# Substitutions in a minibinder against XerC

The target was the bacterial site-specific tyrosine recombinase XerC.

Target sequence: MKIGNEALVIARHIADFLNTYAPSQKTASMHTLKSYQTSLALYISFLEAIKGITQTSLNRKCFERPFVEEWLGWLAAIRGCRPETCNNRLASLRVFLKYLGSRDIQFLYLFNDACSIDRRKYQKKKVEGLSRDAVAGRSRASNTI

Starting binder sequence: MEIEEKLYEIMKKIWEEVYGDDEDEEEFEEIFKKAAEVVEKTLGGNISDTLLLLIFAVFFIELIEKEQ

All structures and outcomes here are a model's predictions, plausible but never checked by experiment.

Round 1. Glu62Ser came out far behind the starting design in the prediction. Glu62, in the binder's third helix, had sat near the like-charged target residue Asp16. Serine removed that potential repulsion, yet the model could no longer place the binder reliably, so the glutamate may have contributed something that outweighed it.

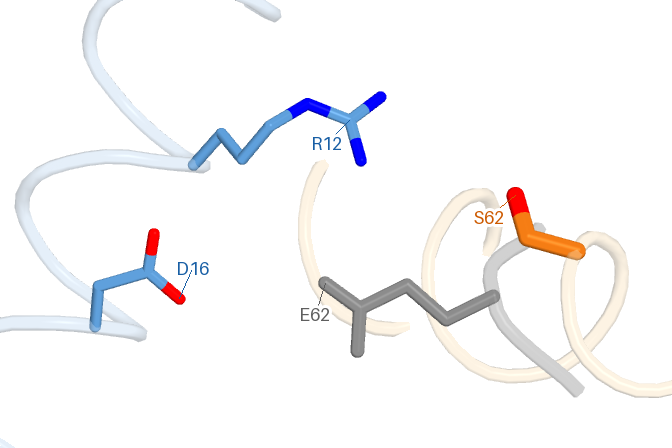
Glu62Ser overlaid on the earlier pose near target Arg12 and Asp16, with the old side chain gray, the new one orange and target residues blue. Throughout, dashed lines are the polar contacts of just the one model drawn; only those that persist from model to model count as bonds in the text.

Round 2. The predicted effect of Val58Gln was strongly negative. Val58, also in helix 3, had rested against target Ala11 and Arg12, and with glutamine no dependable pose emerged. A polar amide was probably a poor partner for the alanine methyl group and the arginine's hydrocarbon stem.

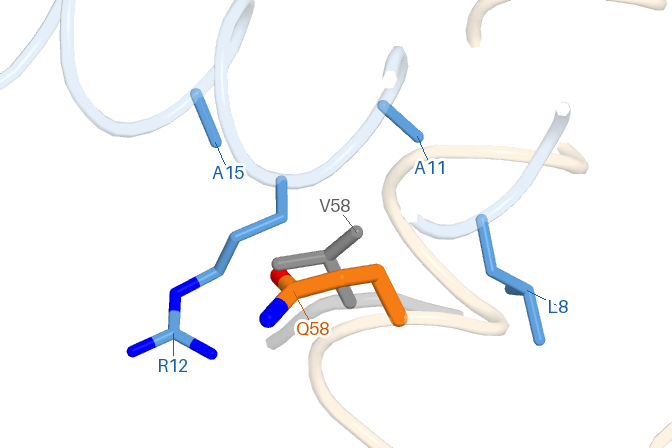
Val58Gln with target Leu8, Ala11, Arg12 and Ala15.

Round 3. Leu51Gln fell well behind in the prediction. Near the start of helix 3, the leucine had lain against target Ile14, Ala41 and Ile44, and the variant's placement was uncertain. That nonpolar patch likely offered glutamine no hydrogen bonds to repay the cost of leaving water.

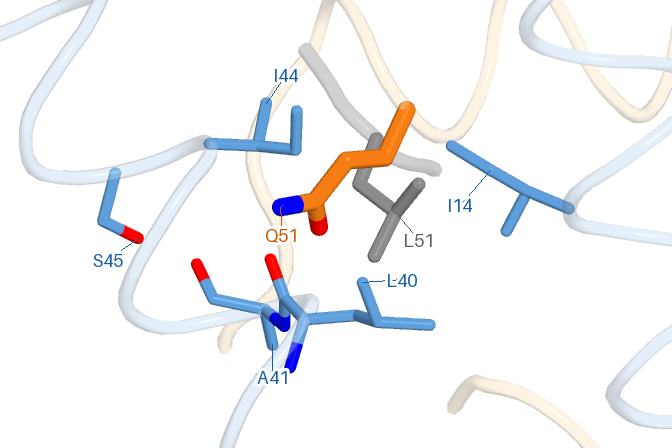
Leu51Gln overlaid on the earlier pose, with target Ile14, Ala41 and Ile44.

Round 4. Ile55Met came out far ahead in the prediction and became the baseline. In the middle of helix 3, methionine touched the same target residues as isoleucine: Ala11, Ile14 and Ala15. Elsewhere, binder Ile47, Leu51 and Leu53 loosened from target Ala41, Ile14 and Ile3, respectively. The contacts alone did not explain the gain, but a flexible, unbranched side chain may have fitted this nonpolar surface better, and methionine is also well suited to helices.

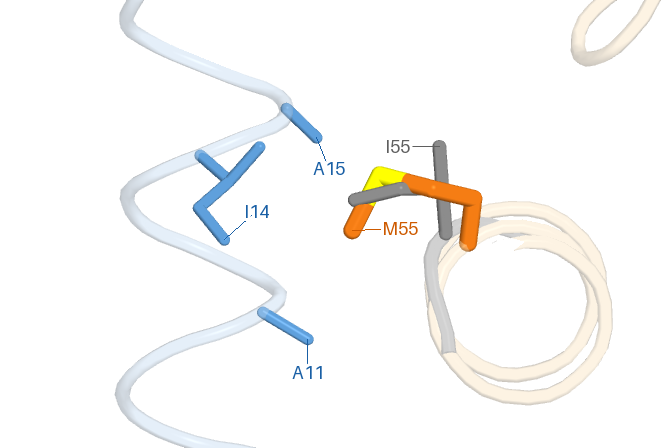
Ile55Met with target Ala11, Ile14 and Ala15.

Round 5. Leu54Tyr had a large negative predicted effect against the new baseline. This helix 3 leucine had contacted target Ala7, Ala11 and Gln55. Tyrosine gave up Ala7 and reached target Ile44 and Leu58, and the binder shifted. Binder Leu51 and Ile61 found new contacts, but the hydrogen bonds from binder Thr42 to target Asn19 and Gln37 were lost, as was the one from binder Thr50 to target Glu48. The bulky ring apparently displaced the binder from these polar anchors.

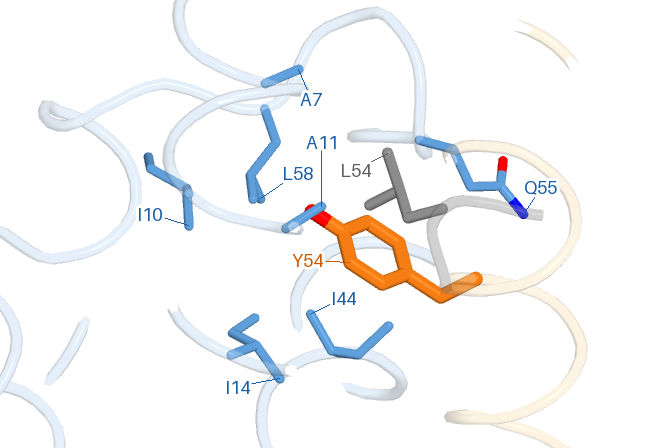
Leu54Tyr with target Ala7, Ala11, Ile44, Gln55 and Leu58.

Round 6. With Glu62Tyr, the design came out far behind in the prediction. In the current baseline, Glu62 formed a salt bridge with target Arg12 while still lying near Asp16. Tyrosine could not make that ionic pair, and the complex became uncertain. As with serine, removing the acid seemed to cost more than it saved.

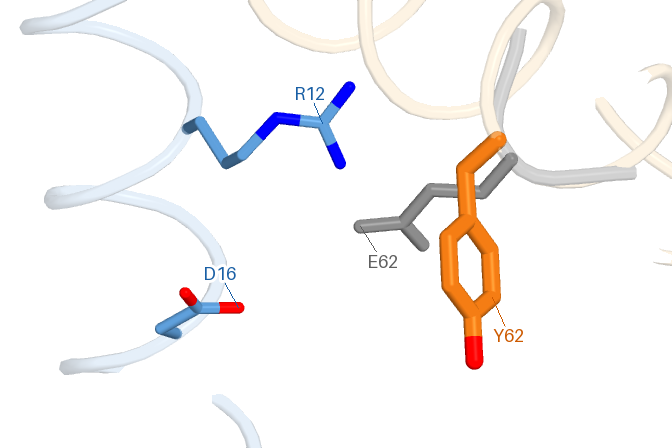
Glu62Tyr overlaid on the earlier pose, with target Arg12 and Asp16.

Round 7. The predicted effect of Val58Trp was sharply negative. Where valine had fitted against target Ala11 and Arg12, tryptophan left the binder without a credible pose. Its fused rings may have been too broad for the space against this target helix.

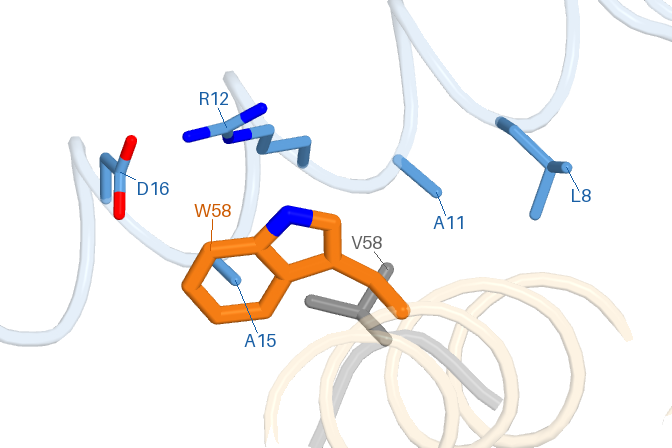
Val58Trp with target Leu8, Ala11, Arg12, Ala15 and Asp16.

Round 8. Ile47Gln landed far behind the baseline in the prediction. Ile47, in the loop before helix 3, had only grazed target Ala41, and glutamine made no lasting target contact. The pose shifted, and binder Glu62 moved away from target Asp16. So faint a contact hardly accounted for the loss; the isoleucine may have helped hold the binder's loop in shape.

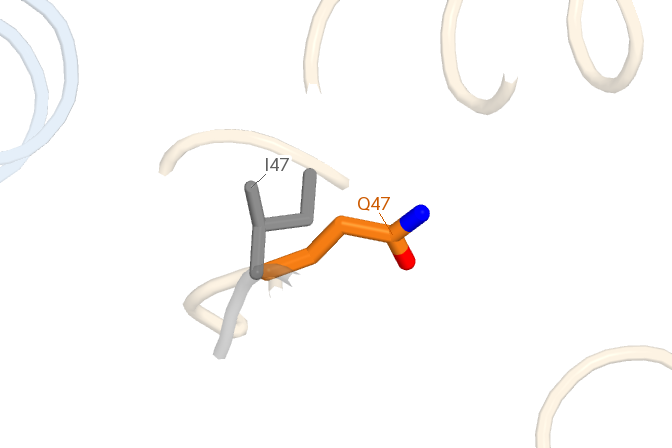
Ile47Gln, with the old binder overlaid on the new pose and no target residue near enough to draw.

Round 9. Val38His came out about level in the prediction, and the baseline was unchanged. The valine, in helix 2, had brushed target Asn19, while histidine had no persistent partner on the target. A salt bridge appeared between binder Glu65 and target Arg12 without a clear benefit. Position 38 seemed peripheral enough to tolerate a polar ring.

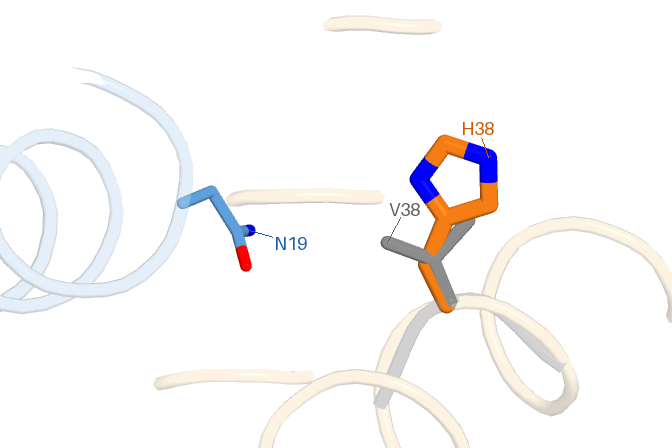
Val38His with target Asn19.

Round 10. For Leu51Ile, the predicted effect was strongly negative. Leucine had contacted target Ala41 and Ile44, but isoleucine kept only Ile44, and a new hydrogen bond from binder Ser48 to target Glu48 did not compensate. Together with the glutamine result, this suggested that the site needed leucine's shape as well as its nonpolar character, since isoleucine branches closer to the backbone.

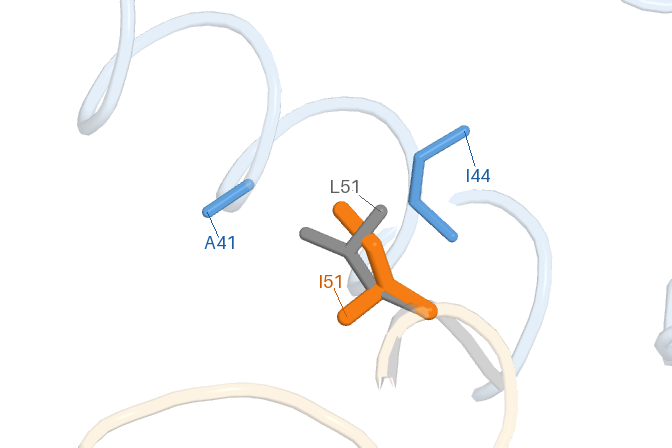
Leu51Ile with target Ala41 and Ile44.

Round 11. Val58Tyr had an essentially neutral predicted effect and was not carried forward. Tyrosine kept the contacts with target Ala11 and Arg12 and extended to Ala15. Binder Leu43 gained a backbone hydrogen bond to target Gln37, and binder Ser48 and Thr50 made additional contacts with target Glu48. Meanwhile, binder Glu62 lost both its salt bridge to target Arg12 and its proximity to Asp16. These changes may have cancelled out. Evidently a single flat ring could be accommodated where tryptophan could not.

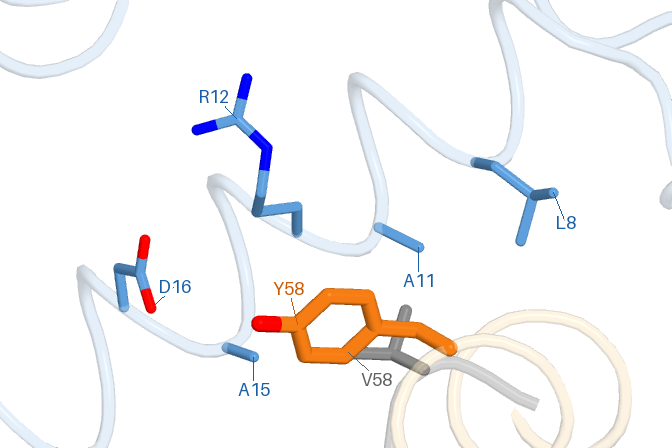
Val58Tyr with target Leu8, Ala11, Arg12, Ala15 and Asp16.

Round 12. Val58Ser came out a long way behind in the prediction. The model found no reliable arrangement for the complex. Small, polar serine probably lacked the nonpolar surface with which valine and tyrosine had covered target Ala11 and Arg12.

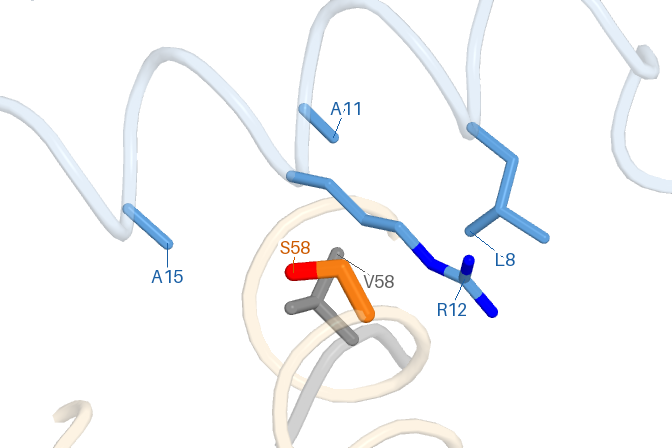
Val58Ser with target Leu8, Ala11, Arg12 and Ala15.

Round 13. The predicted effect of Leu53Lys was large and negative. Leu53, in helix 3, had been only lightly in touch with target Ile3 and Gln55, yet lysine left the binder's position unresolved. A long, charged side chain may have been unwelcome at this edge of the interface, though the weak original contacts gave little explanation.

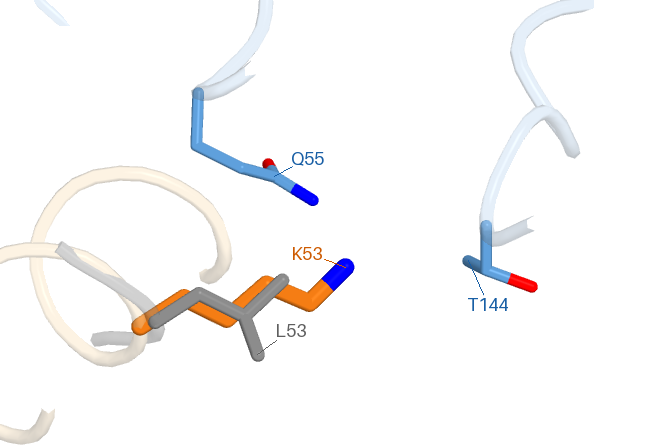
Leu53Lys with target Gln55 and Thr144.

Round 14. Ile3Leu came out behind in the prediction. At this position in the binder's first helix, neither residue made a sustained contact with the target. The interface offered no explanation, and any effect was presumably indirect, through the binder's own fold.

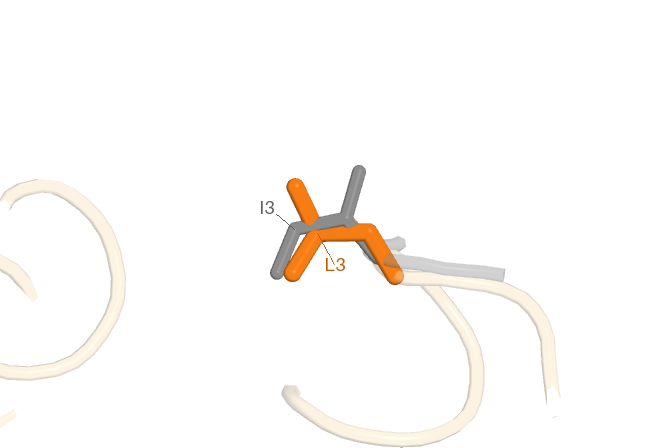
Binder Ile3Leu, with no target residue near enough to draw.

Round 15. Val58Leu trailed the baseline by a wide margin in the prediction. Leucine retained target Arg12 but lost Ala11. Its neighbors also loosened, binder Leu54 from target Ala11 and binder Ile61 from target Leu8. Binder Ser48 gained a contact with target Ile44 and binder Glu62 drew away from target Asp16, but neither made up the deficit. Since the larger tyrosine was tolerated, the problem was probably shape, with leucine's forked tip keeping the helices from seating closely.

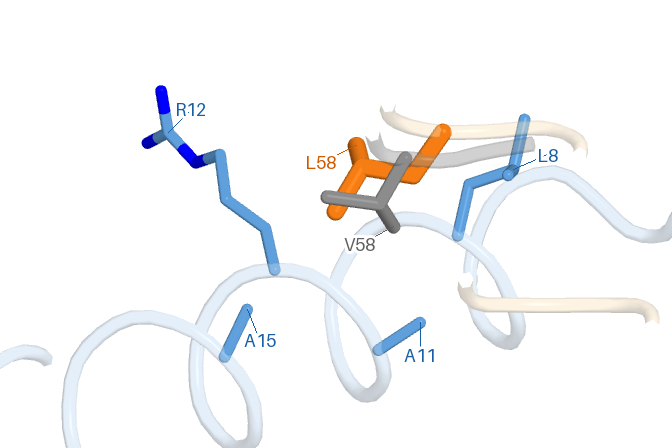
Val58Leu with target Leu8, Ala11, Arg12 and Ala15.

Round 16. Glu62Arg had a strongly negative predicted effect. Reversing the charge could in principle have attracted target Asp16, but it also replaced the salt bridge to target Arg12 with a potential repulsion, and no trustworthy pose resulted. Serine, tyrosine and arginine all pointed to a preference for the acid here, although round 11 suggested that the salt bridge itself was not indispensable.

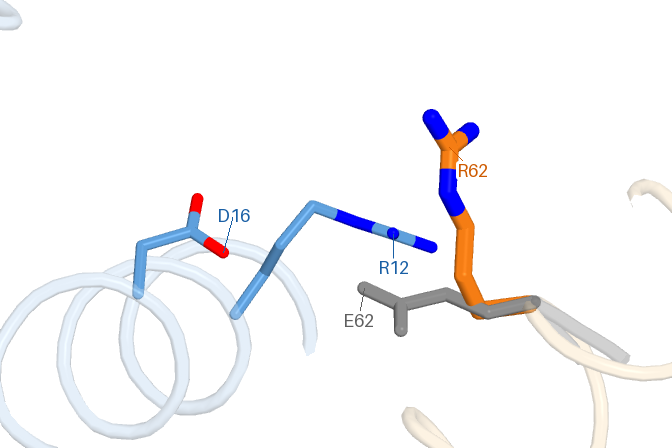
Glu62Arg overlaid on the earlier pose, with target Arg12 and Asp16.

Round 17. The predicted effect of Leu53Thr was positive, and it joined Ile55Met in the baseline. Leucine's glancing contacts with target Ile3 and Gln55 gave way to firmer packing of threonine against Gln55. Binder Ile10 now reached target Ile3, and binder Leu43 formed a backbone hydrogen bond with target Gln37. A short, uncharged side chain may have let the partners settle closer than either leucine or lysine allowed.

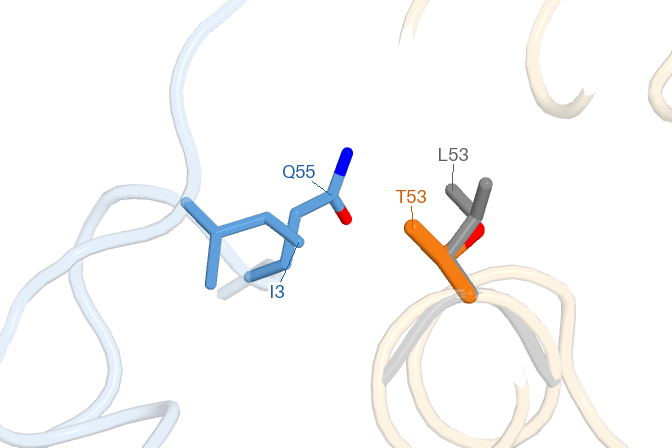
Leu53Thr with target Ile3 and Gln55.

Round 18. Ile61Glu came out far behind that baseline in the prediction. Late in helix 3, isoleucine had covered target Leu8. Glutamate instead formed a salt bridge with target Arg12, and binder Ile10 lost its contact with target Ile3. An ion pair, likely exposed to water, seemed a poor exchange for nonpolar packing.

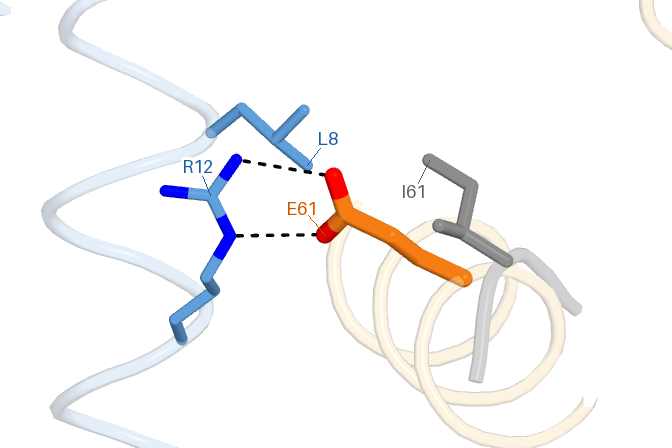
Ile61Glu with target Leu8 and Arg12.

The best design overall was Ile55Met/Leu53Thr, which came out far ahead of the start in the prediction and had a confidently modelled interface.

Final binder sequence: MEIEEKLYEIMKKIWEEVYGDDEDEEEFEEIFKKAAEVVEKTLGGNISDTLLTLMFAVFFIELIEKEQ

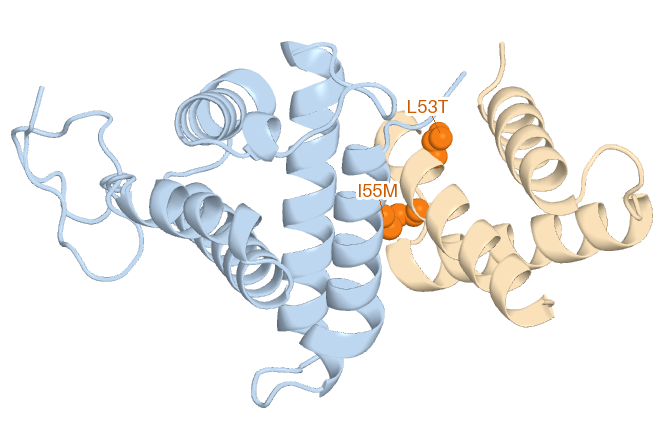
The whole final complex, with the target pale blue, the binder pale orange and the substituted side chains Thr53 and Met55 as orange spheres.

The predictions favored a closely fitted nonpolar face on binder helix 3: Leu51 against target Ala41 and Ile44, Leu54 against Ala7, Ala11 and Gln55, Met55 against Ala11, Ile14 and Ala15, and Ile61 against Leu8. Position 58, facing target Ala11 and Arg12, accepted valine or tyrosine. Around this core, the model preferred a short, uncharged threonine at 53, glutamate at 62 despite nearby target Asp16, and isoleucine at loop position 47. Hydrogen bonds from binder Thr42, Leu43 and Thr50 to target Asn19, Gln37 and Glu48 completed the modelled interface.

The predictions argued against putting glutamine, serine or glutamate in the nonpolar face, tyrosine at 54, tryptophan at 58, or a positive charge at 53 or 62. They also disfavored apparently conservative swaps such as Leu51Ile and Val58Leu, suggesting that this target needed the right side-chain shape as much as hydrophobicity.